Researcher: The target is a YbaB/EbfC DNA-binding family protein from Mycobacterium: MTDDDSADLVGLANLLDRVAGEARSEGGLVEVKVDSRGRVTDVWLDDRVSRVPADQLAEAIAEVCGAAFNDRLDRLAEVISDYDRTHGLANGVLDHLHAAVDRLR

The starting nanobody, numbered sequentially along its chain, is: EVQLVESGGGLVQPGRSLTLSCAASGFTSDILYMGWYRQAPGKQRELVAAIIGGLPFYADSVKGRFTISRDNAKNSIYLQMNSLRPEDTALYYCAATPSGQEEFEYWGQGTQVTVSS

Computed backbone of the complex, before any changes:
Amino acid sequence: MTDDDSADLVGLANLLDRVAGEARSEGGLVEVKVDSRGRVTDVWLDDRVSRVPADQLAEAIAEVCGAAFNDRLDRLAEVISDYDRTHGLANGVLDHLHAAVDRLR
Amino acid sequence: EVQLVESGGGLVQPGRSLTLSCAASGFTSDILYMGWYRQAPGKQRELVAAIIGGLPFYADSVKGRFTISRDNAKNSIYLQMNSLRPEDTALYYCAATPSGQEEFEYWGQGTQVTVSS
């Protein structure tokens, strides 16, 4: 790849570094945010969770964390596609990066 | 001062493995981009593998054989090179671009990988 191709990858890296994810449970009792590295940064619990058995709450939190992680992956794929449309990634790069995102699912 | 230090190169037989390491120090901000490049005698420098927004990218010539990984706590990247071939013989460089200084690439001195019988 040439120096111009490297500049395109740096530009894309800058956009991807800003992508985060979030999700909430049915009913809104649990909400989770993940940062641009896929790490959980926030967990919010509605006061009504005090009425939920601990096992059920733990399962809900784990499920919403997974959903937030997948939300981030969906957004990453969208940013990659948009970047390709506006900048024209080198041959094969789009498909490679989409495959990399899918591998994390 | 900004430094990138590569290590792990050497002389190996075809079919063997090597792990390259690149440690970054002296950056005042997070590192936006890190990658491995290589240059064989008489050829242009080429991108081998990079981490782009947490996603690995590989040149077609190394896909399936090389694996890039990053340790953010140590500001380091690694290149696991399996099933090495004579055509992988090259000087391997680590490059990095810090956040907020996207116009500049910092380079290491390189580590030689020689694959020969």
């Amino acid at each position: 790849m040439t120096d111009d191709d490297s500049a395109d990858l740096v530009g894309l890296a800058n956009l991807l570094d800003r992508v985060a994810g979030e999700a909430r449970s049915e009913g809104g009792l649990v909400e989770v945010k993940v940062d641009s590295r896929g790490r959980v940064t926030d967990v919010w619990l509605d006061d009504r969770v005090s009425r939920v058995p601990a096992d059920q709450l733990a399962e809900a939190i784990a499920e919403v964390c997974g959903a937030a992680f997948n939300d981030r992956l969906d957004r990453l794929a969208e940013v990659i596609s948009d970047y390709d449309r506006t900048h024209g990634l080198a041959n094969g790069v789009l498909d490679h990066l989409h495959a990399a995102v899918d591998r994390l699912r | 001062e900004v430094q990138l230090v590569e290590s792990g190169g050497g002389l190996v037989q075809p079919g063997r493995s090597l792990t390259l390491s690149c440690a970054a120090s002296g950056f005042t901000s997070d590192i936006l981009y890190m990658g491995w490049y290589r240059q064989a005698p008489g050829k242009q420098r080429e991108l081998v593998a990079a981490i782009i927004g947490g996603l690995p990218f590989y040149a077609d010539s190394v896909k399936g054989r090389f694996t890039i990984s990053r340790d953010n706590a140590k500001n380091s990247i690694y290149l696991q090179m399996n099933s090495l071939r004579p055509e992988d013989t090259a000087l391997y460089y680590c490059a990095a671009t810090p956040s907020g200084q996207e116009e500049f690439e910092y380079w290491g001195q390189g580590t030689q990988v020689t694959v020969s019988s």

Modeller: All the structures and binding effects described here are computed predictions, not laboratory measurements.

Researcher: What happens with I52Y/G53F, in the binder's CDR2?

Modeller: It ranks far worse than the start, which remains the working design. In the start, binder Ile52 rests against target Leu9 and Ala13, while Gly53 grazes target Ala13, Leu16 and Arg72. The variant has no reliable predicted placement, so its contacts are unknown. Two aromatic rings may crowd this helix, but their effects cannot be separated.

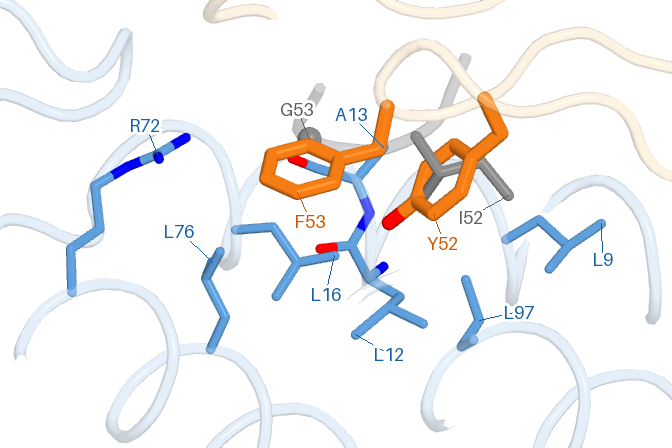
I52Y/G53F near target Leu9, Ala13 and Leu16, with old side chains in gray, new ones in orange and target residues in blue. The close-ups each come from a single predicted structure, whose polar contacts are dashed; the description keeps to bonds found in a majority of the models.

Researcher: And Y33F/G53A, spanning CDR1 and CDR2?

Modeller: That variant scores below the working design. Binder Tyr33 originally lies against target Val10. The mutations remove its hydroxyl and add a methyl at position 53, and the docking becomes uncertain. Either change could be responsible.

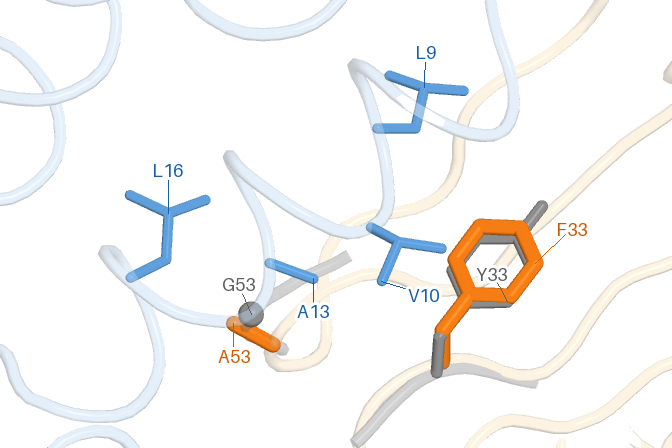
Y33F/G53A beside target Leu9, Val10, Ala13 and Leu16.

Researcher: How does I52T/G53P fare?

Modeller: It is expected to be a far weaker binder, and its position on the target is unresolved. Threonine offers target Leu9 and Ala13 a smaller, more polar partner than isoleucine, while proline restricts a backbone that glycine leaves free. Both are plausible costs.

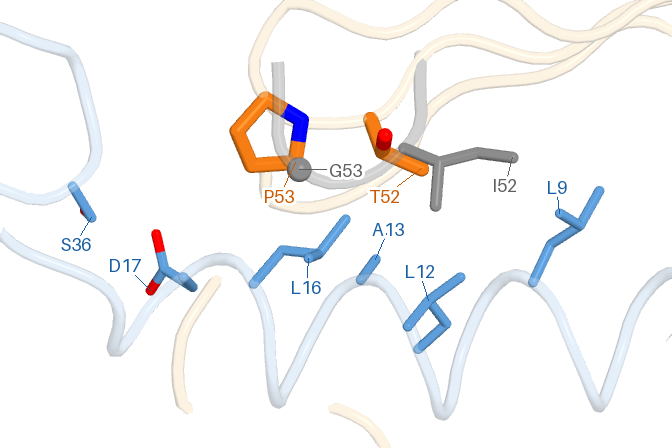
I52T/G53P with target Leu9, Leu12, Ala13 and Leu16.

Researcher: What about L55R, further along CDR2?

Modeller: Predicted binding is far weaker. Binder Leu55 sits against target Ala100 and Val101, whose side chains are nonpolar. The arginine variant cannot be placed with confidence, but I infer that this patch offers little to compensate for burying a charge.

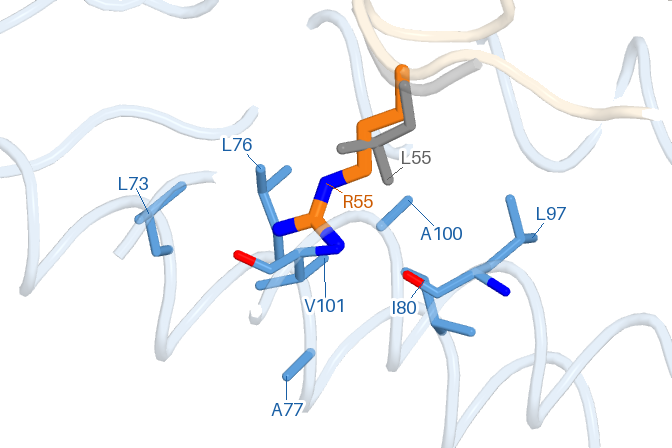
L55R, laid onto the earlier design's pose, near target Leu97, Ala100 and Val101.

Researcher: What does I52M do by itself?

Modeller: It ranks far worse, with no dependable binding geometry. Methionine is still hydrophobic, so that property alone seems insufficient beside target Leu9 and Ala13. Isoleucine's compact, branched shape may fit there in a way that a longer, flexible chain does not.

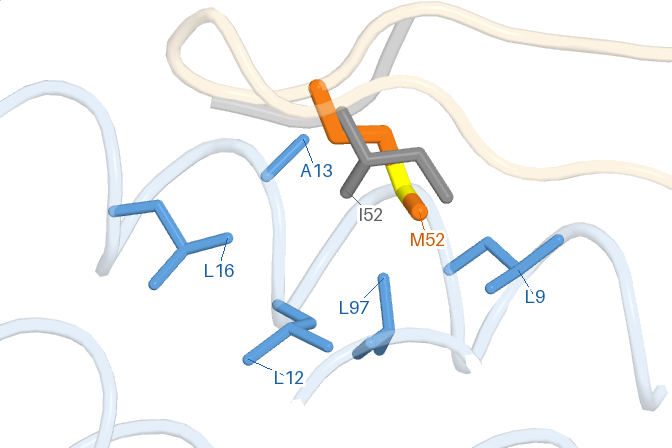
I52M beside target Leu9, Leu12 and Ala13.

Researcher: And F57N/E102H, in CDR2 and CDR3?

Modeller: It scores far below the working design. Binder Phe57 normally spans target Met1, Val93, His96 and Leu97, whereas Glu102 only brushes target Val10 and Asn14. The new complex is too uncertain to read. Replacing that broad aromatic contact with a small amide seems the likelier cause, though the pair does not isolate it.

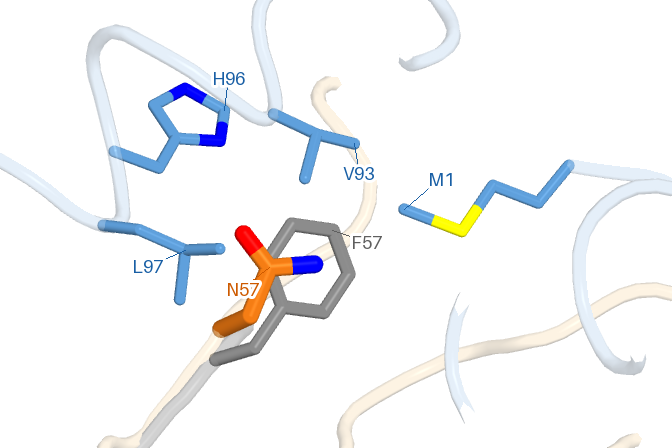
F57N among target Met1, Val93, His96 and Leu97.

Researcher: How does Y33W compare?

Modeller: Predicted binding is weaker. Tryptophan's larger ring system may not fit where tyrosine meets target Val10, although there is no trustworthy structure of the variant complex to confirm that.

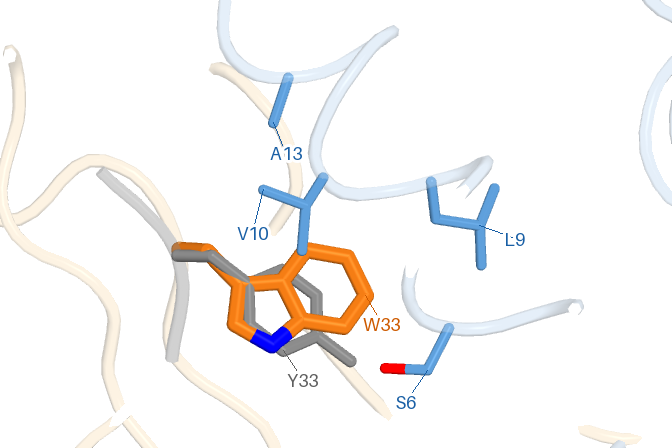
Y33W near target Ser6, Leu9, Val10 and Ala13.

Researcher: What about E102Y?

Modeller: It ranks about the same, so the start is still the working design. Binder Glu102 skims target Val10 and Asn14, and the tyrosine only skims Asn14. Trading a charge for a ring with so little effect suggests a peripheral position.

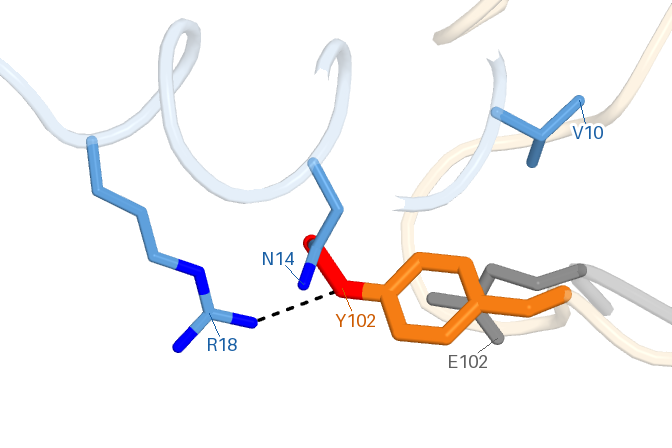
E102Y with target Val10, Asn14 and Arg18.

Researcher: What happens with I52F?

Modeller: It scores far below the working design. The prediction gives no reliable placement, so what becomes of binder Ile52's contacts with target Leu9 and Ala13 is unknown. Phenylalanine is nonpolar but larger and flatter than isoleucine. Together with I52M, this suggests that the site is selective about shape.

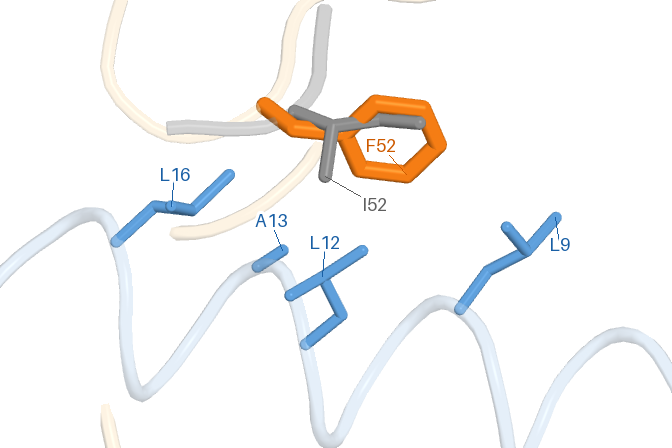
I52F beside target Leu9, Leu12, Ala13 and Leu16.

Researcher: And F104L, in CDR3?

Modeller: It ranks far better and becomes the working design. Binder Phe104 has no consistent target contact, but Leu104 settles against target Val10. Binder Tyr33 also gains contacts with target Leu9 and Ala13, and binder Gln101 gains a backbone hydrogen bond to target Asn14. The smaller side chain may let CDR1 and CDR3 seat more closely along this helix.

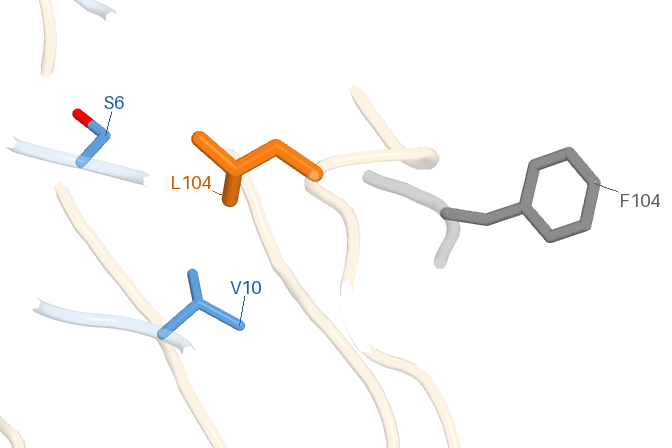
F104L near target Ser6 and Val10, with the old binder laid onto the new pose.

Researcher: On that background, what does F57M/E102D do?

Modeller: It is expected to be a far weaker binder and is not kept. Binder Met57 retains the phenylalanine's contacts with target Met1, Leu9, Val93 and Leu97 but loses His96. Binder Asp102, like the glutamate, hardly reaches target Val10 and Asn14. Elsewhere, binder Leu55 gains target Leu97, while binder Ile52 loses target Leu12. Since position 102 tolerates tyrosine, I suspect the missing ring at 57, but neither mutation appears alone.

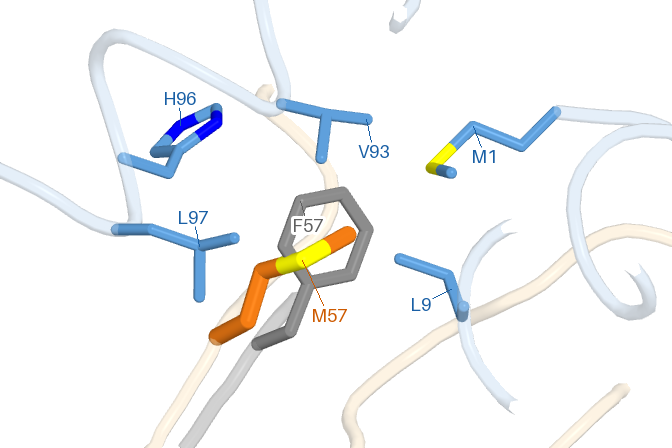
F57M among target Met1, Leu9, Val93, His96 and Leu97.

Researcher: How does L55H fare?

Modeller: It scores far below the working design, and the prediction settles on no convincing arrangement. Histidine, like arginine, brings polar nitrogens to where leucine meets target Ala100 and Val101. Both results suggest a preference for an aliphatic side chain, though shape could matter too.

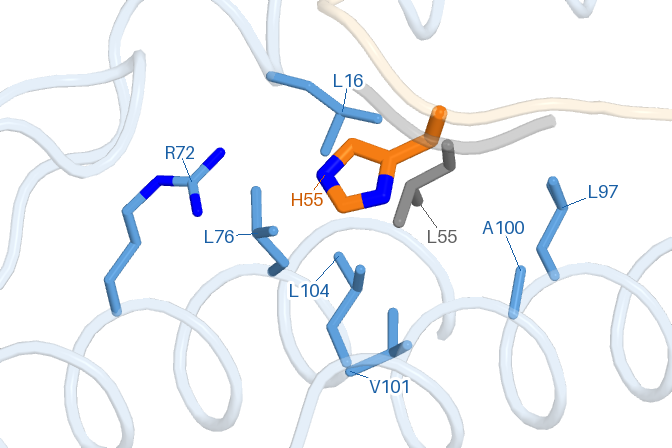
L55H, laid onto the earlier design's pose, near target Ala100, Val101 and Leu104.

Researcher: What about G54P, next to it?

Modeller: Predicted binding is stronger, so G54P joins F104L in the working design. Binder Gly54 makes no persistent contact, while proline lightly touches target Leu16, Arg72, Leu76 and Leu104. Binder Gly100 also gains a backbone hydrogen bond to target Asn14. Proline may hold CDR2 in a suitable shape while adding a little nonpolar surface.

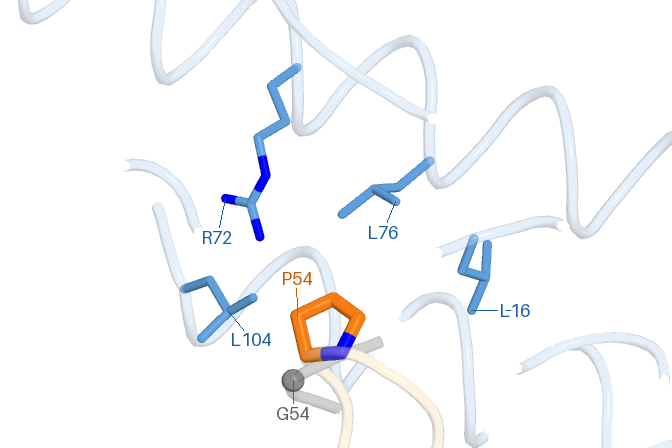
G54P near target Leu16, Arg72, Leu76 and Leu104.

Researcher: And L32F, in CDR1?

Modeller: It scores about level with the working design and is not carried forward. Binder Leu32 contacts target Ala13, Asn14 and Asp17, whereas phenylalanine keeps only Asp17. Target Arg37 loses its salt bridge to binder Asp30 and now lies near the similarly charged binder Arg70. These changes look unfavorable, so the contacts do not explain the unchanged ranking.

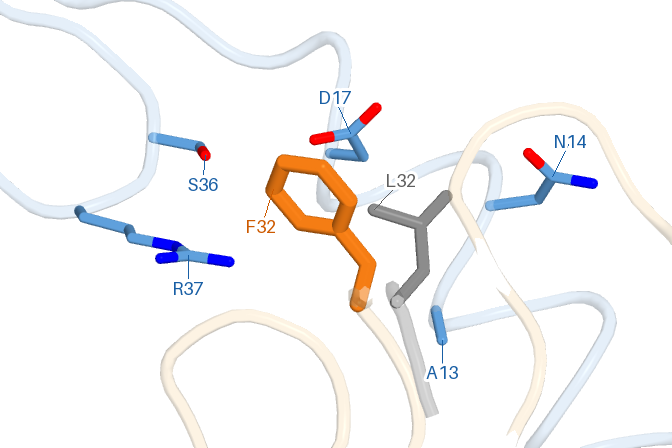
L32F with target Ala13, Asn14, Asp17 and Arg37.

Researcher: What does L32R do?

Modeller: It also ranks about the same, and the working design keeps Leu32. Arginine preserves the leucine's contacts and adds a salt bridge to target Asp17, while binder Pro54 nestles against target Leu16, Ser36 and Arg37. However, the bridge from binder Asp30 to target Arg37 disappears. The changes may offset one another, or these charge pairs may simply contribute little.

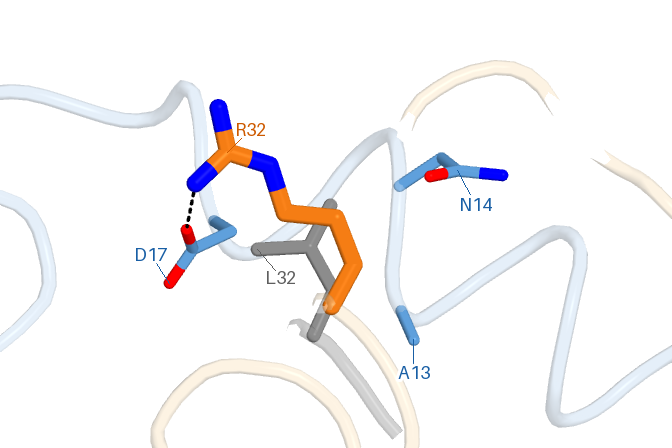
L32R beside target Ala13, Asn14 and Asp17.

Researcher: How about L32P/E103M, in CDR1 and CDR3?

Modeller: It scores above the working design and replaces it. Binder Pro32 keeps the contacts with target Ala13, Asn14 and Asp17, and binder Met103, like the glutamate, only grazes target Val10. Binder Asn72 gains a hydrogen bond to target Arg37. Against that, binder Asp30 loses its bridge to Arg37 and lies near target Asp17, while binder Arg70 lies near target Arg37, both pairings of like charges. These mixed contacts do not clearly explain the gain, and neither mutation can take the credit alone.

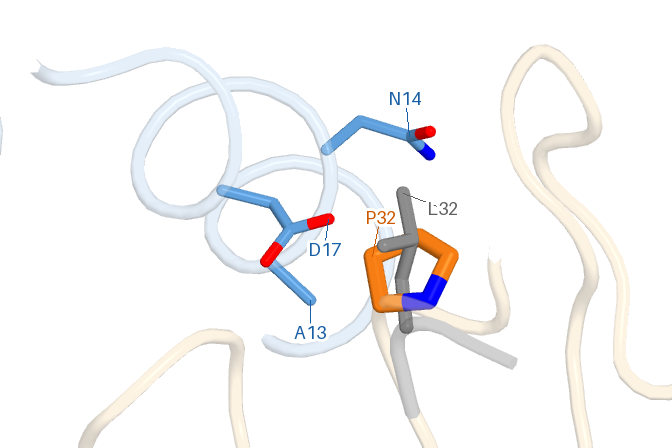
L32P beside target Ala13, Asn14 and Asp17.

Researcher: Which design ranks best overall?

Modeller: The one carrying L32P/G54P/E103M/F104L. It ranks far better than the start and has a confidently predicted interface. Its sequence is: EVQLVESGGGLVQPGRSLTLSCAASGFTSDIPYMGWYRQAPGKQRELVAAIIGPLPFYADSVKGRFTISRDNAKNSIYLQMNSLRPEDTALYYCAATPSGQEMLEYWGQGTQVTVSS

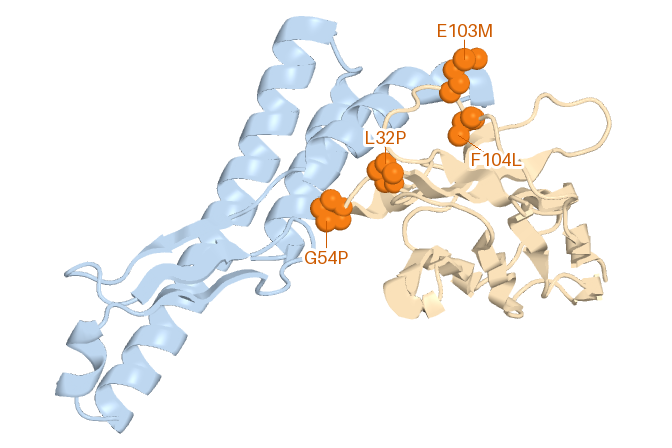
The whole final complex, with the target in pale blue, the binder in pale orange and side chains that differ from the start as orange spheres.

Researcher: What does this target want from a binder?

Modeller: The predictions favor closely fitted nonpolar side chains against its helices. Along target Leu9, Val10 and Ala13, that means binder Tyr33, Ile52 and Leu104, with leucine at 104 giving the largest gain from a single mutation. Binder Leu55 covers target Ala100 and Val101, while the ring of binder Phe57 spans target Leu9, Val93, His96 and Leu97. Proline is favored at binder position 54, facing target Leu16, Ser36, Arg37 and Leu76.

Polar contacts surround this core, although no variant probes them directly. In the binder's framework, Tyr37 and Asn72 form hydrogen bonds to target Ser6 and Arg37 respectively, and Arg45 pairs with target Asp3. Binder Gly100 and Gln101 make backbone hydrogen bonds to target Asn14.

Binder positions 32 and 102 tolerate varied chemistry, and Pro32 and Met103 are supported only as a pair. The predictions argue against replacing Ile52 even with another hydrophobic residue, placing charged or polar side chains at 55, enlarging Tyr33 to tryptophan and, on the weaker evidence of paired mutations, removing the ring at 57 or replacing Gly53.